Side-chain substitutions in a minibinder for cyclic pyranopterin monophosphate synthase

The target was cyclic pyranopterin monophosphate synthase.

Target sequence: MKRFHHLDSSGKARMVDTSGKKATSRRAVAEAVVRVGPEISRLLREKCAVEKGNVLETARIAGILGAKRTPDIIPLCHSLPLDHVDVQCKLEGRDVRIKGTAKTSAKTGVEMEALVAVSVAALTVYDMCKSAGKEIEILSVRLLEKSGGKSGTWKRE

Starting binder sequence: GNEEDLKYFKEGAELIKEVTKDMSEEERKEVVERGVDILFGMFGFDENPELNKRGEEIVEEVLNQ

All structures and outcomes described here are computed predictions, plausible but never measured.

The first trial made the substitution Leu15→Arg in the binder's first helix, and the model expected binding to fall below that of the starting design, the initial baseline. Neither version could be placed reliably on the target, so no particular contact accounted for the cost of exchanging a nonpolar side chain for a charged one. Leu15 was retained.

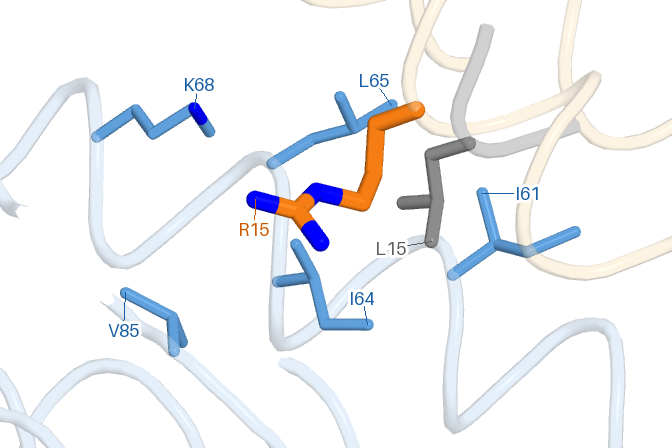
Leu15→Arg near target Ile61, Ile64, Leu65 and Lys68, with the old side chain in gray, the new one in orange and target residues in blue. Throughout, dashed lines are the polar contacts of just the one model drawn; only those that persist from model to model count as bonds in the text.

Against the baseline, the Glu30→Lys variant, altered in the second helix, tied on predicted affinity. The binder's position was uncertain both before and after. The tie suggested that the sign of the charge here mattered little at this stage, and Glu30 stayed.

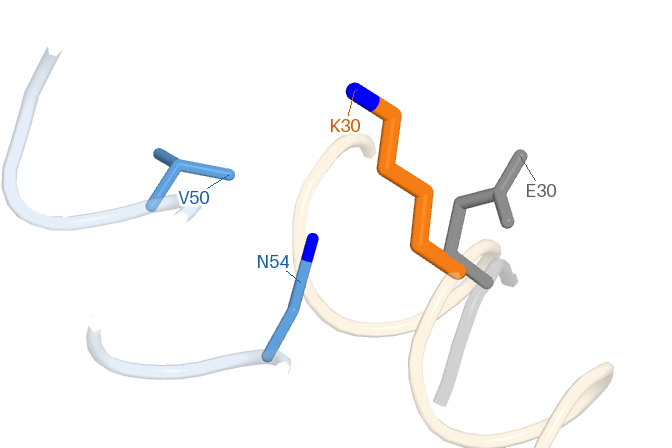
Glu30→Lys with target Val50 and Asn54.

The Leu15→Ile variant, in the first helix, was predicted to be about as good a binder as the baseline. It did adopt a defined pose, with Ile15 against target Ile64, Leu65 and Lys68, but it was not carried forward. Together with the arginine result, this suggested a preference for a nonpolar side chain at position 15.

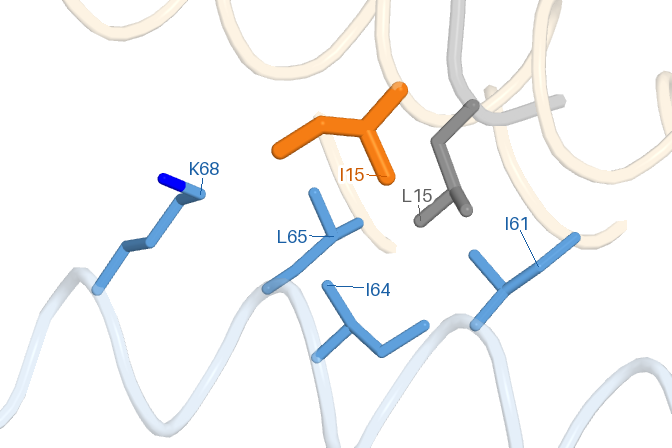
Leu15→Ile with target Ile61, Ile64, Leu65 and Lys68.

In the second helix, Glu30→Gln did not appreciably alter modelled binding. Glutamine preserved the approximate shape of glutamate while removing its charge, and the binding geometry remained unresolved. Negative, positive and neutral side chains had now fared alike here, and the baseline stood.

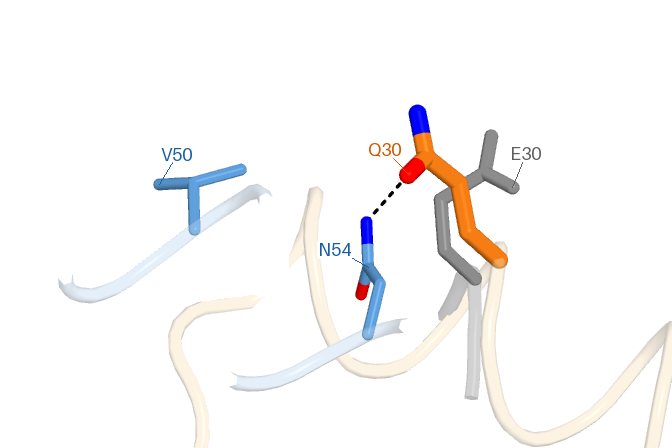
Glu30→Gln with target Val50 and Asn54.

For Val19→Trp, in the first helix, the affinity prediction was a decline from the baseline. A large indole ring may have been hard to accommodate in place of the compact valine, but neither design had a dependable pose in which to check this. The substitution was discarded.

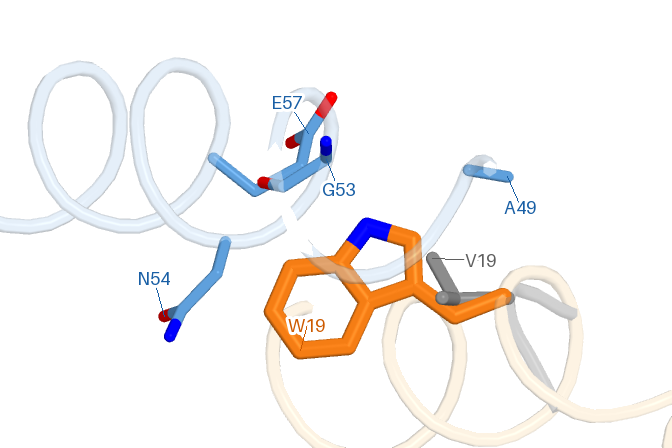
Val19→Trp, with the old binder superimposed on the new pose, beside target Ala49, Gly53, Asn54 and Glu57.

Met23→Trp, in the loop between the first two helices, left the binder's predicted hold on the target looser than the baseline's. A flexible side chain had become a bulky, rigid one, but with no settled placement for either design, the cause of the loss remained open. Met23 was kept.

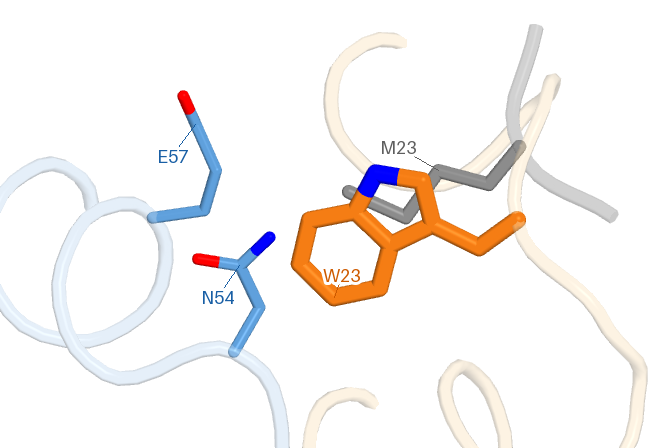
Met23→Trp with target Asn54 and Glu57.

For Glu27→Asp, early in the second helix, the model expected binding to hold. The side chain became shorter while keeping its negative charge, and the binder still lacked a well-defined position on the target. The baseline was unchanged.

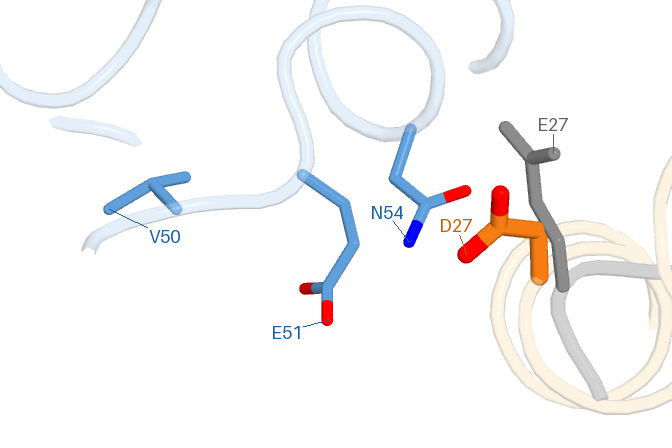
Glu27→Asp with target Val50, Glu51 and Asn54.

Against the baseline, the Arg34→Asn variant, altered midway along the second helix, won on predicted affinity. Whereas the arginine design could not be placed with confidence, Asn34 formed hydrogen bonds to target Asn54 and Thr58 and rested against the threonine. These target residues lay about one helical turn apart, and a short amide able to both donate and accept hydrogen bonds probably suited them better than a long cation did. This variant became the baseline.

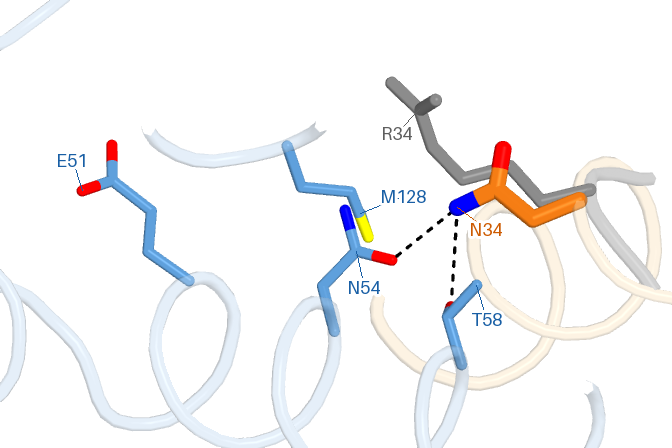
Arg34→Asn with target Glu51, Asn54, Thr58 and Met128.

The Tyr8→Phe variant, in the first helix, was predicted to be a better binder than the baseline. Tyr8 had made no consistent contact with the target, whereas Phe8 lay against target Leu65, Lys68 and Arg69. Removing the hydroxyl plausibly let the ring settle among the leucine and the hydrocarbon stems of the basic residues without burying a polar group. Binder Glu11 also gained a salt bridge to target Lys68, and binder Met42 reached target Gly66. Phe8 was carried forward with Asn34.

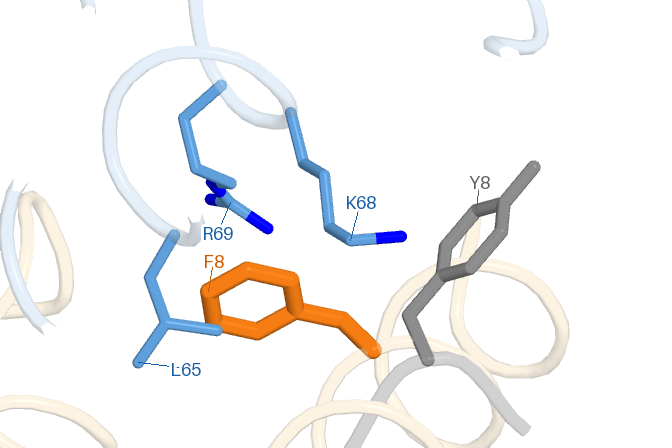
Tyr8→Phe with target Leu65, Lys68 and Arg69.

In the second helix, Glu27→Phe reduced modelled binding. Glutamate had touched target Val50, and phenylalanine did the same without finding another partner. The rigid ring apparently added nonpolar bulk that this part of the target could not use, and it was not kept.

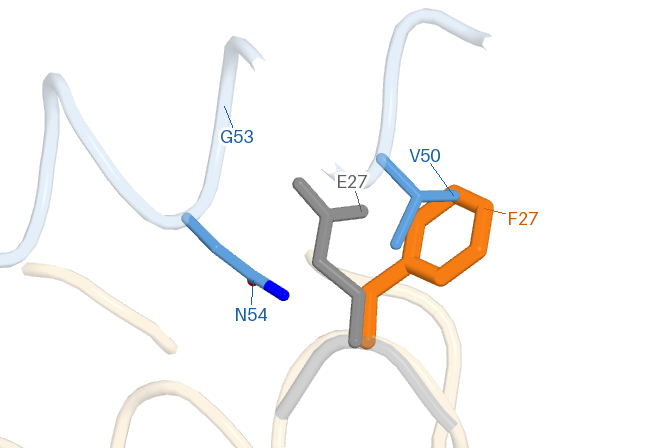
Glu27→Phe with target Val50, Gly53 and Asn54.

For Glu27→Leu, at the same position, the affinity prediction was an improvement over the baseline. Leucine preserved the contact with target Val50 and extended to target Gly53 and Asn54. Nearby, binder Glu26 came against target Val50, and binder Val31 against target Glu57. Since aspartate had tied in an earlier background and phenylalanine had lost, the likely advantage was an aliphatic shape that fitted the shallow surface over the glycine, rather than charge removal alone. Leu27 joined the baseline.

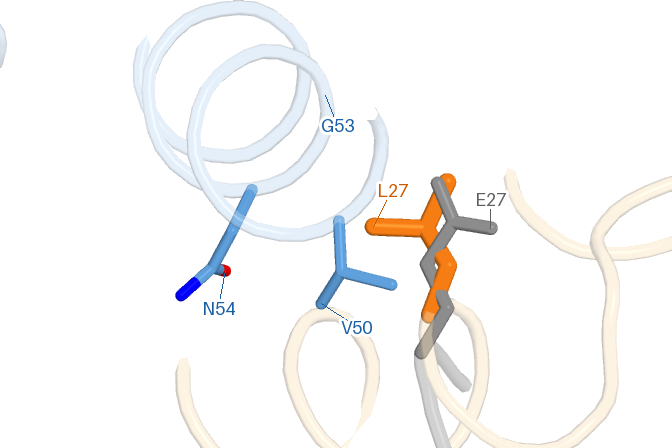
Glu27→Leu with target Val50, Gly53 and Asn54.

Gly35→Val, in the second helix, left the predicted hold on the target far looser than the baseline's. Glycine had only grazed target Ile61, while valine pressed on both Thr58 and Ile61, and binder Glu30 gained a hydrogen bond to target Asn54. The binder's first helix, however, lost the salt bridge from Glu11 to target Lys68, along with the contacts of Leu15 with target Ile61 and of Val19 with target Glu57. The branched side chain probably acted as a wedge where glycine had allowed a close approach. Gly35 was retained.

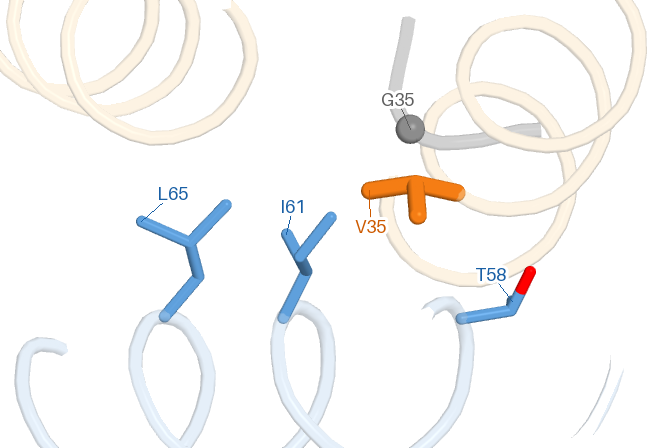
Gly35→Val with target Thr58, Ile61 and Leu65.

For Phe43→Tyr, at the end of the second helix, the model expected binding to stay about level. Phenylalanine had rested on target Arg69, whereas tyrosine only brushed it. Neither the added hydroxyl nor the lighter contact seemed to matter much, and the baseline stood.

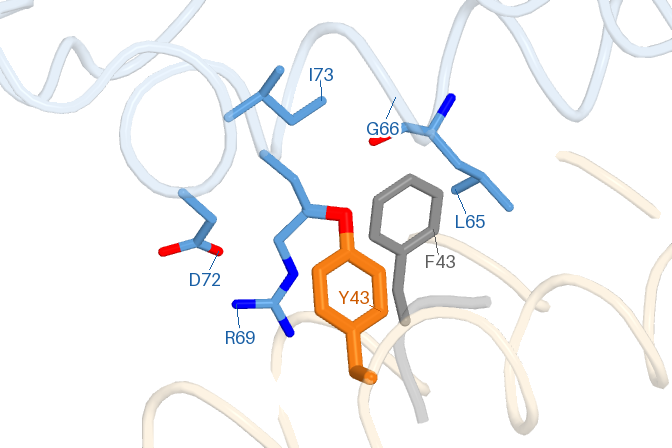
Phe43→Tyr with target Leu65, Gly66, Arg69, Asp72 and Ile73.

Against the baseline, the Val19→Tyr variant, altered in the first helix, tied on predicted affinity. Valine had contacted target Glu57 and Ile61, and the longer tyrosine reached Arg60 and Ile64 instead. Meanwhile, binder Glu11 lost its salt bridge to target Lys68, binder Leu15 left target Leu65, and binder Ile16 left target Ile61. New packing may simply have offset these losses. Like tryptophan before it, tyrosine offered no net benefit here, so Val19 stayed.

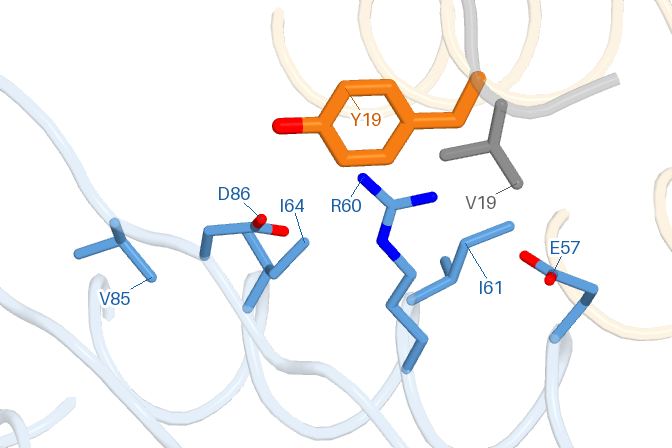
Val19→Tyr with target Glu57, Arg60, Ile61 and Ile64.

The Glu26→Val variant, near the start of the second helix, was predicted to bind about as well as the baseline. Both side chains lay against target Val50. This peripheral contact appeared indifferent to whether a charged or a nonpolar residue supplied it, and Glu26 was kept.

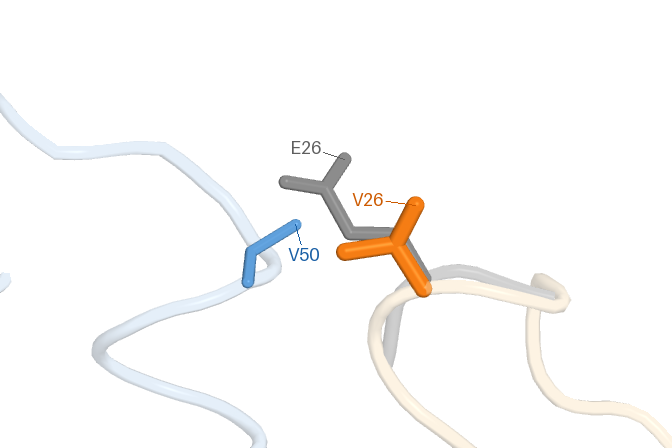
Glu26→Val with target Val50.

At the end of the second helix, Phe43→Leu greatly boosted modelled binding. Leucine made only glancing contact with target Arg69, on which phenylalanine had rested. The salt bridge from binder Glu11 to target Lys68 also disappeared, as did the contact of binder Leu15 with target Ile61, so the contacts did not explain the gain. Because phenylalanine and tyrosine had behaved alike, one possibility was that an aromatic ring here hindered the fit of the surrounding helices. Leu43 entered the baseline.

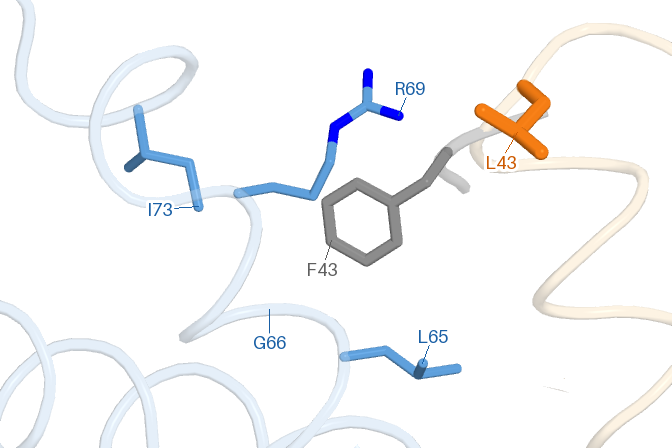
Phe43→Leu with target Leu65, Gly66, Arg69 and Ile73.

For Gly55→Ala, in the third helix, the affinity prediction was a decline from the baseline. Neither residue made persistent contact with the target, yet the interface shifted. Binder Glu11 regained its salt bridge to target Lys68, binder Leu15 and Leu43 settled against target Ile61 and Arg69 respectively, and binder Glu30 withdrew from target Asn54. Alanine usually stabilizes a helix relative to glycine, but here its methyl group may have disturbed the binder's internal packing. The contacts offered no clear cause, and Gly55 stayed.

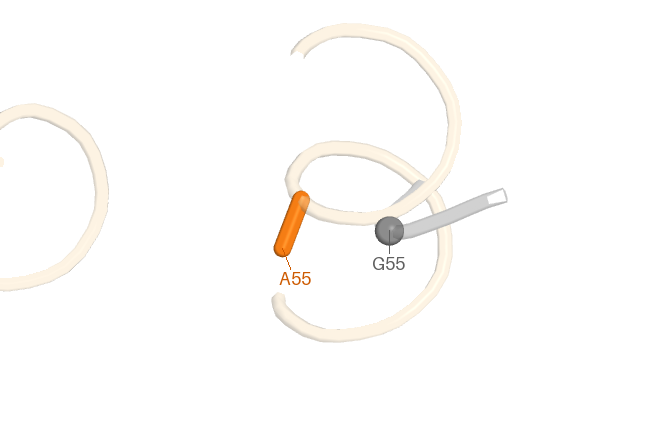
Gly55→Ala, with no target residue near enough to be shown.

Met42→Tyr, in the second helix, left the predicted hold on the target looser than the baseline's. Methionine had lain against target Leu65 and Arg69. Tyrosine kept those partners, added target Gly66, and hydrogen-bonded to the backbone of target Ala62 and Gly66. Binder Glu11 recovered its salt bridge to target Lys68 and binder Leu15 its contact with target Ile61, but binder Leu39 lost target Leu65. The ring may have displaced useful nonpolar packing while gaining little from a helical backbone that already had hydrogen-bond partners. Met42 was retained.

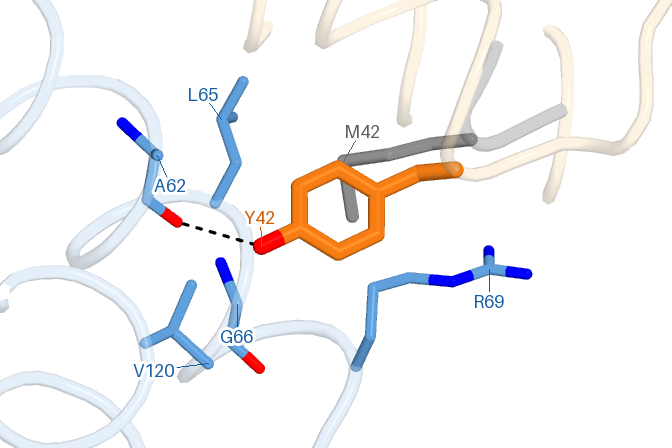
Met42→Tyr with target Ala62, Leu65, Gly66 and Arg69.

The best design overall combined Tyr8→Phe, Glu27→Leu, Arg34→Asn and Phe43→Leu. It was predicted to bind far better than the starting design, and its interface was modelled with confidence.

Final binder sequence: GNEEDLKFFKEGAELIKEVTKDMSEELRKEVVENGVDILFGMLGFDENPELNKRGEEIVEEVLNQ

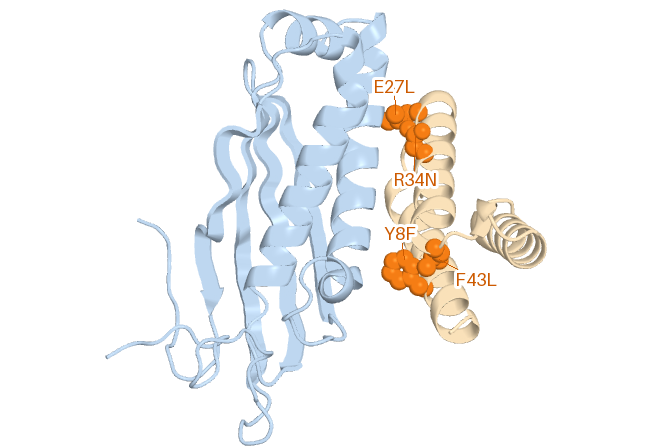
The whole final complex, with the target in pale blue, the binder in pale orange and the side chains that differ from the start as orange spheres.

Taken together, the predictions favored a binder that covered the target's helical face from Gly53 to Arg69 with mostly nonpolar side chains of moderate size. From the binder's first helix, Phe8 met target Leu65 and Arg69, Leu15 met target Ile64 and Leu65, and Ile16 and Val19 met target Ile61. From its second helix, Ile38 covered target Ala62, Leu39 covered target Leu65, and the flexible Met42 lay across target Leu65 and Arg69. Ile16, Ile38 and Leu39 were never varied, so their roles rested on the modelled structure alone.

At the more polar end of the site, the predictions favored a short amide at binder position 34, hydrogen-bonded to target Asn54 and Thr58, and a leucine at position 27 over target Gly53 and Asn54. Binder Met23, Glu30 and Val31 completed the packing around target Asn54 and Glu57. Leucine was strongly preferred to an aromatic ring at binder position 43, despite having little contact with the target.

The predictions disfavored arginine at binder position 15, tryptophan at 19 or 23, phenylalanine at 27 and tyrosine at 8 or 42. They also preferred glycine to alanine at 55 and, by a wide margin, to valine at 35. The salt bridge to target Lys68 appeared dispensable, and added hydrogen bonds did not improve predicted binding when neighboring nonpolar contacts were lost along the way.